Student: What is the target?

Tutor: A phospholipid/glycerol acyltransferase domain-containing protein from Bacteroidota, possibly just one domain of it.

Student: Here is the target's sequence: MKGFCRFLLKLMGWTVVGEPAPVNKCIIIGVPHTSAWDFVISWLFYTSKGAVANILIKKEFFFWPIGYFIRKMGGLPIDRSKGANVIRQTIQLINKRERIHLALTPEGTRSLNKRWKAGFHIISKETGIPVYLGYFDWGRKEISVGEPFELSDNAQDDIKRMKDFYREKGIKGKFPELFTTDY

The starting design is a 92-residue minibinder: SAALMLAIFALVILDQEADDDDDDDDSDDDDGEKVIIYPLEDEIEIIKFLLAILDLSGDDEYKDLKRYLRKRLPKVKRKLRRIKRRKRRRRQ

Where does it sit?

Tutor: Its first helix lies along a hydrophobic target surface including F4, W43, F69 and M73. Its second meets target W37 and loops carrying R110, K174 and E177. All structures and outcomes here are computed, so they are plausible but untested.

Student: Binder Y38 packs against target F175, E177 and L178, and hydrogen-bonds to E177. Does Y38D compromise recognition of the target?

Tutor: Yes, predicted recognition is compromised, and no reliable pose emerges. Aspartate probably fails to replace the ring's packing while bringing negative charge near E177. The starting design remains the running best.

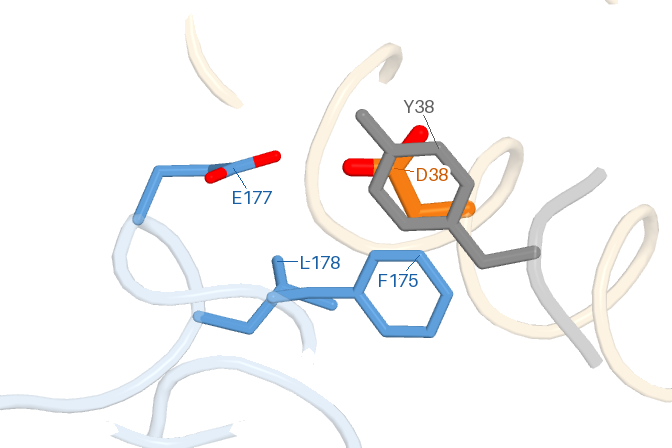
Y38D near target F175, E177 and L178, with the old side chain gray, the new one orange and target residues blue. Each close-up shows one of several predicted models, with close polar atoms joined by dashes; the text counts only contacts that most of the models share.

Student: Binder E17 bonds to target H33 and R110, V35 touches S111, and D42 bonds to S35 and K174. Does E17Q/V35R/D42N reduce affinity?

Tutor: Yes, predicted affinity falls sharply, leaving the placement uncertain. Neutralizing both acids would remove their salt bridges to R110 and K174, though V35R could also contribute.

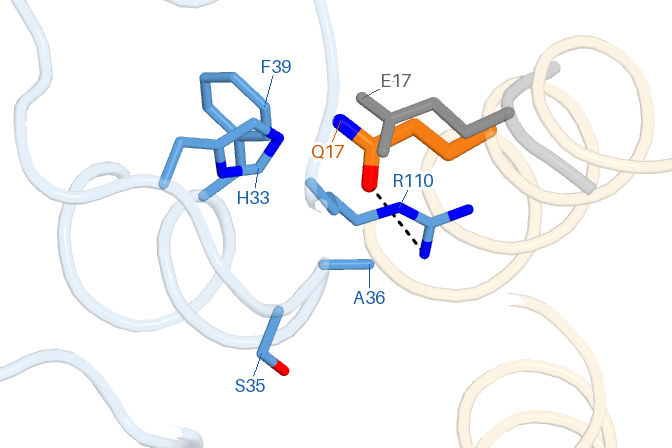
E17Q near target H33, S35, A36, F39 and R110.

Student: Binder F49 rests on target W37. Gain, loss or no change from F49Y?

Tutor: A predicted loss. The added hydroxyl may be awkward on this greasy patch, but without a dependable pose, contacts cannot explain it.

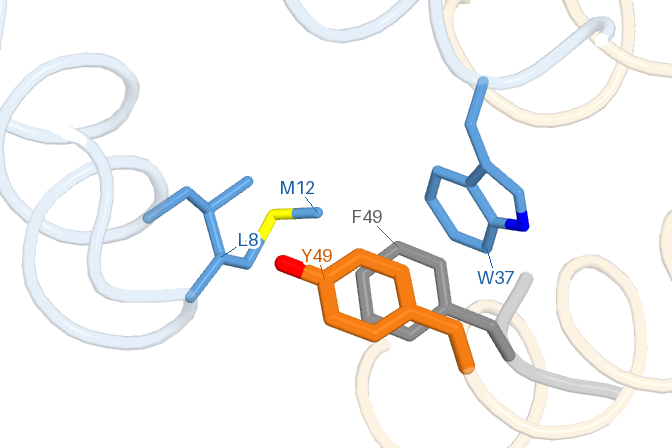
F49Y near target L8, M12 and W37.

Student: Binder F9 contacts target W43, I55 and M73, V35 meets S111, and I46 meets A36 and W37. Does the F9M/V35S/I46V mutant outperform the running best?

Tutor: No, it is predicted to underperform, and its pose is unresolved. All three mutations trim hydrophobic bulk, which may loosen the fit.

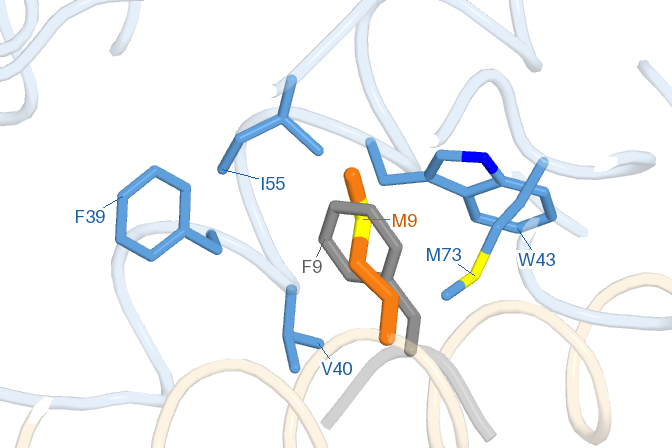
F9M near target F39, V40, W43, I55 and M73.

Student: Binder A2 touches target M1 and F4, I8 touches F69, and F9 lies against W43, I55 and M73. How does A2P/I8L/F9Y look for binding?

Tutor: Promising: modelled binding improves, making this the running best. All three positions keep their partners, and binder I53 picks up target L8. Proline can suit a helix's start, and leucine favors helices more than isoleucine does, but no single mutation can be credited.

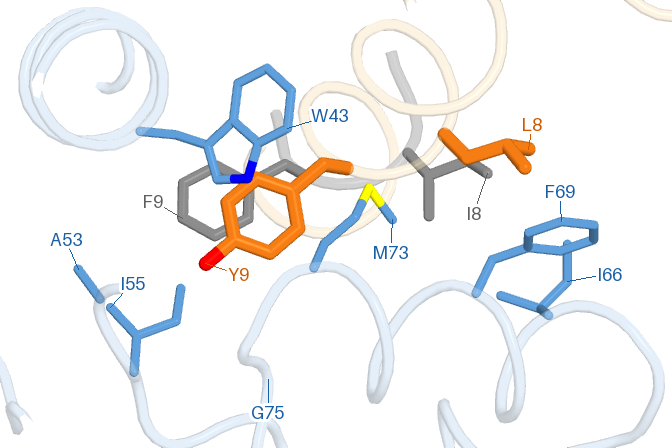
F9Y and I8L near target W43, I55, F69, M73 and G75.

Student: Binder Q16 hydrogen-bonds to the backbone of target L56 and K58, and packs against I57, K58 and F61. Does Q16N compromise recognition?

Tutor: No, predicted recognition improves, and Q16N is carried forward. N16 gives up F61 but keeps both backbone bonds. Binder Y9 gains a hydrogen bond to target G75's backbone, and binder I13 reaches target V40. The shorter amide may seat the helix better, outweighing the lost salt bridge from binder D20 to target K58.

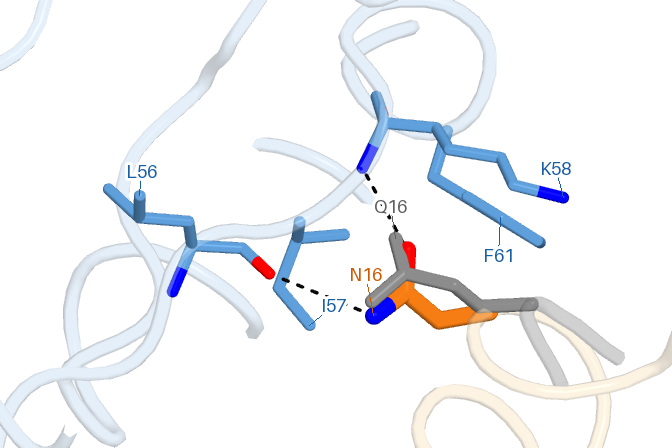
Q16N near target L56, I57, K58 and F61.

Student: Binder M5 touches target M1 and M73, I13 touches F39, V40 and I55, and E17 bonds to H33 and R110. Does M5Q/I13L/E17G reduce affinity?

Tutor: Yes, it lowers the expected affinity. Q5 and L13 retain their partners, but G17 keeps only a backbone hydrogen bond to R110. Losing the salt bridge and the H33 bond is a likely cause, and glycine also tends to destabilize helices.

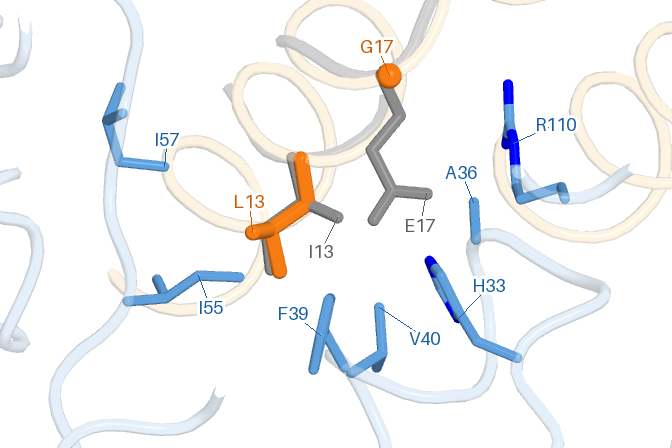
I13L and E17G near target H33, F39, V40, I55 and R110.

Student: Binder D15 touches target F61, Y38 covers F175, E177 and L178, and F49 now meets M12 and W37. Gain, loss or no change from D15E/Y38R/F49Y?

Tutor: A large predicted loss. E15 keeps F61, Y49 adds target L8, and R38 forms a salt bridge with E177, while binder K34 loses its own. Arginine may merely displace that lysine at the cost of a ring. F49Y also fared worse alone.

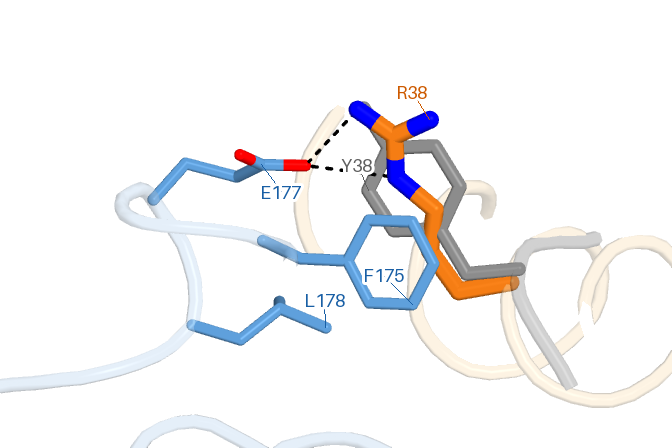
Y38R near target F175, E177 and L178.

Student: Binder P2 contacts target M1 and F4, A3 grazes F4, and D42 engages S35, K174 and F175. Does P2F/A3E/D42E outperform the running best?

Tutor: No, it falls far behind in the predictions. F2 adds target L8 and W43, E3 has no lasting contact, and E42 adds a bond to target A36's backbone. Yet binder F4-facing L6 loses that contact, and Y9 loses its bond to target G75. The extra bulk may unseat the first helix.

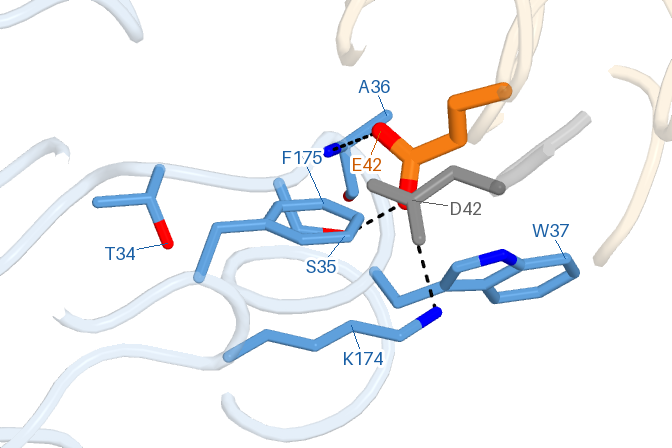
D42E near target S35, A36, K174 and F175.

Student: Binder L6 packs against target F4 and W43, A10 brushes V40, and K34 pairs with E177. How does L6I/A10V/K34D look?

Tutor: Poor; computed binding deteriorates greatly. V10 packs against V40, but I6 only skims target M73, and D34 loses the salt bridge. Reversing that charge probably repels E177, while two side chains branching near the backbone may fit the helix badly.

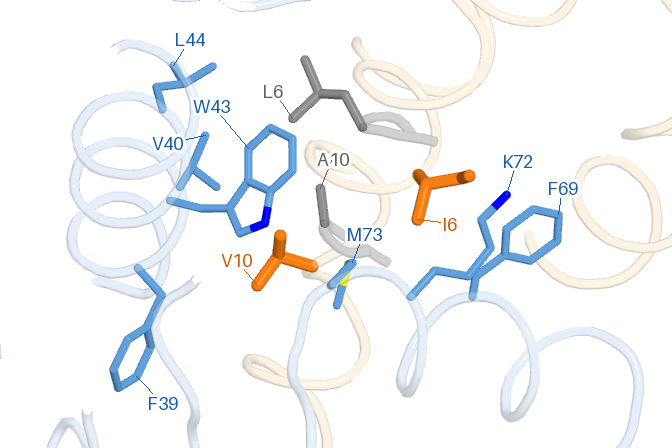
L6I and A10V near target V40, W43, L44 and M73.

Student: Binder P2 meets target M1 and F4, L6 meets F4 and W43, and F49 meets M12 and W37. Does P2A/L6I/F49L compromise recognition?

Tutor: Yes, severely, by prediction. A2 and I6 hold the same partners, but L49 loses M12 and hardly reaches W37. That patch may need a broad ring, though the other mutations could share the blame.

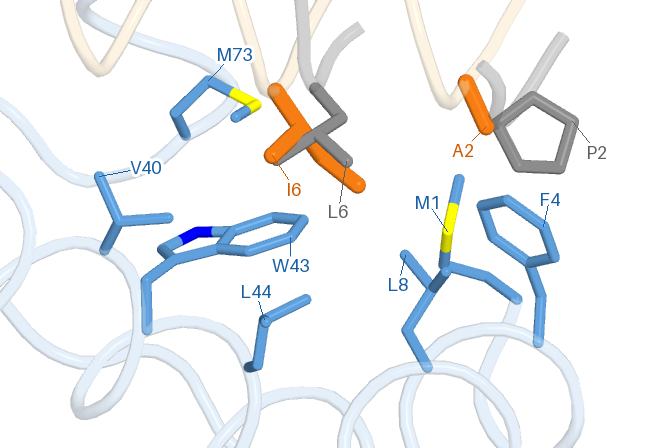
L6I and P2A near target M1, F4 and W43.

Student: What about P2R/K34H/Y38K? Binder P2 sits by target M1 and F4, K34 pairs with E177, and Y38 covers F175, E177 and L178. Does affinity drop?

Tutor: Yes, predicted affinity drops steeply, with no trustworthy pose. Histidine is mostly uncharged, so it probably weakens the E177 pairing, and lysine lacks tyrosine's flat packing surface.

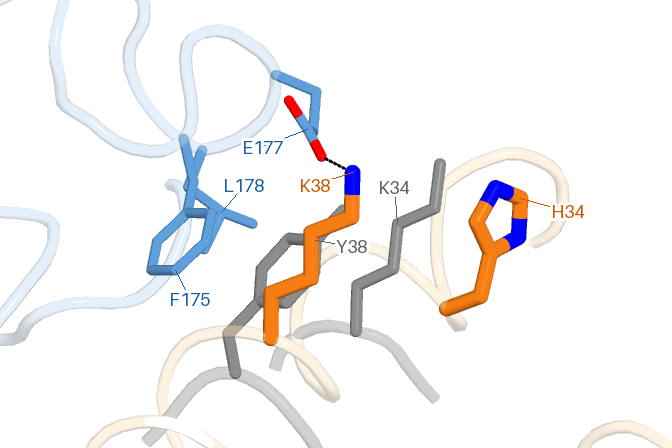
Y38K and K34H near target F175, E177 and L178.

Student: Binder I13 contacts target F39, V40 and I55, V35 contacts S111, and E45 bonds to W37 and K174. Gain, loss or no change from I13Y/V35T/E45I?

Tutor: A heavy predicted loss, and the binder finds no convincing placement. Tyrosine may crowd the space around position 13, and isoleucine cannot make glutamate's polar bonds.

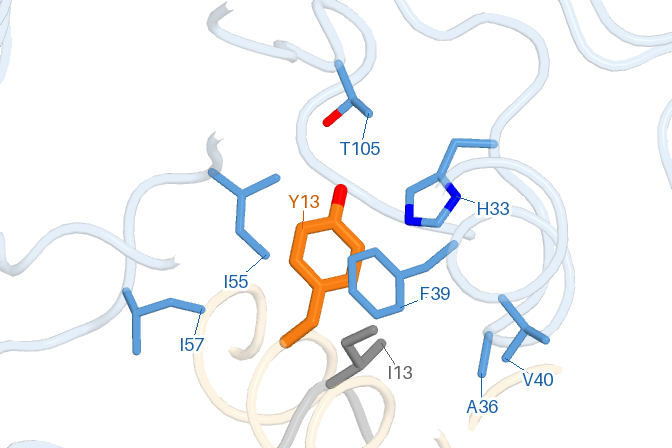
I13Y near target F39, V40, I55 and I57.

Student: Binder A3 and A10 lightly touch target F4 and V40 respectively, and N16 bonds to the L56 and K58 backbone. Does A3T/A10Y/N16Y outperform the running best?

Tutor: No, it is expected to underperform badly. The pose shifts: T3 meets target F69, Y10 meets target I66, and Y16 just grazes target R110, its backbone bonds gone. Two large rings probably do not fit the original arrangement.

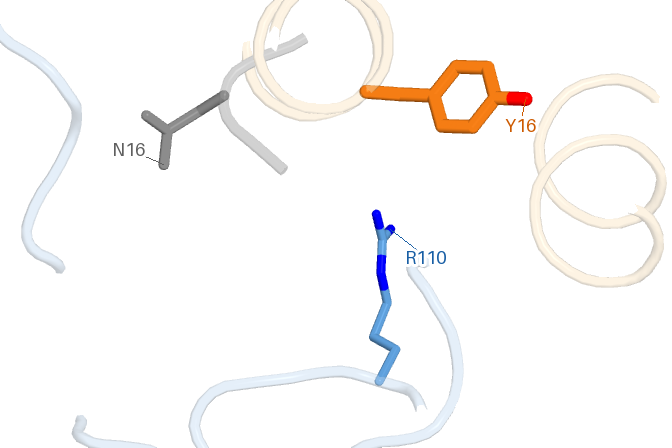
N16Y near target R110, with the old binder laid onto the new pose.

Student: Binder L6 touches target F4 and W43, F49 touches M12 and W37, and K66, in the third helix, has no persistent target contact. How does L6F/F49W/K66I look?

Tutor: Promising: predicted binding improves, and these mutations are kept. F6 adds target L8, V40 and L44, and W49 adds target L11, while binder I66 stays off the interface. Larger rings plausibly fill the hydrophobic surface better, though the three effects cannot be separated.

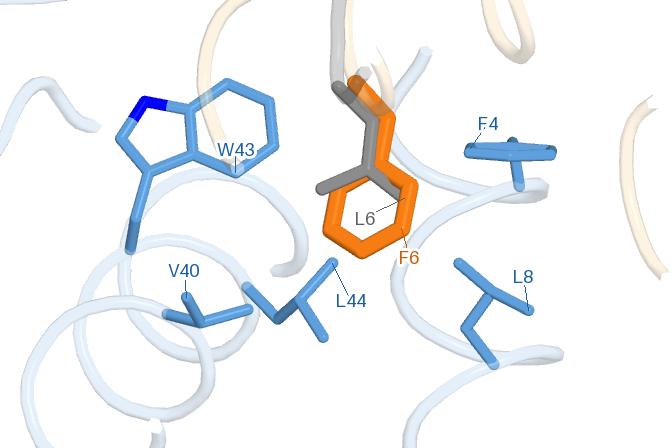
L6F near target F4, L8, V40, W43 and L44.

Student: Which design is best overall?

Tutor: That one, carrying A2P/L6F/I8L/F9Y/Q16N/F49W/K66I. It is predicted to bind far better than the start, with a confidently modelled interface.

Its sequence is: SPALMFALYALVILDNEADDDDDDDDSDDDDGEKVIIYPLEDEIEIIKWLLAILDLSGDDEYKDLIRYLRKRLPKVKRKLRRIKRRKRRRRQ

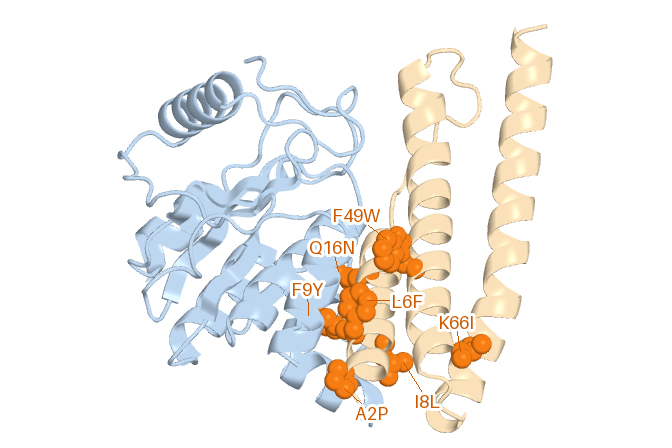
The whole final complex, with the target pale blue, the binder pale orange and side chains that differ from the start as orange spheres.

Student: So what does this target want from a binder?

Tutor: The predictions favor aromatic rings on its hydrophobic surface: binder F6 and Y9 against target W43, W49 against target M12 and W37, and Y38 against target F175 and L178. Medium-sized hydrophobic residues at binder 8 and 13 complete the packing, and a short amide at 16 bonds to the target's backbone.

They also favor matched charges: binder E17 with target R110, binder D42 and E45 with target K174, and binder K34 with target E177.

Single mutations argue against aspartate at binder 38 and tyrosine at 49. Combined mutations suggest, less firmly, avoiding lost salt bridges, isoleucine at 6, leucine at 49, and bulky rings at 10, 13 or 16.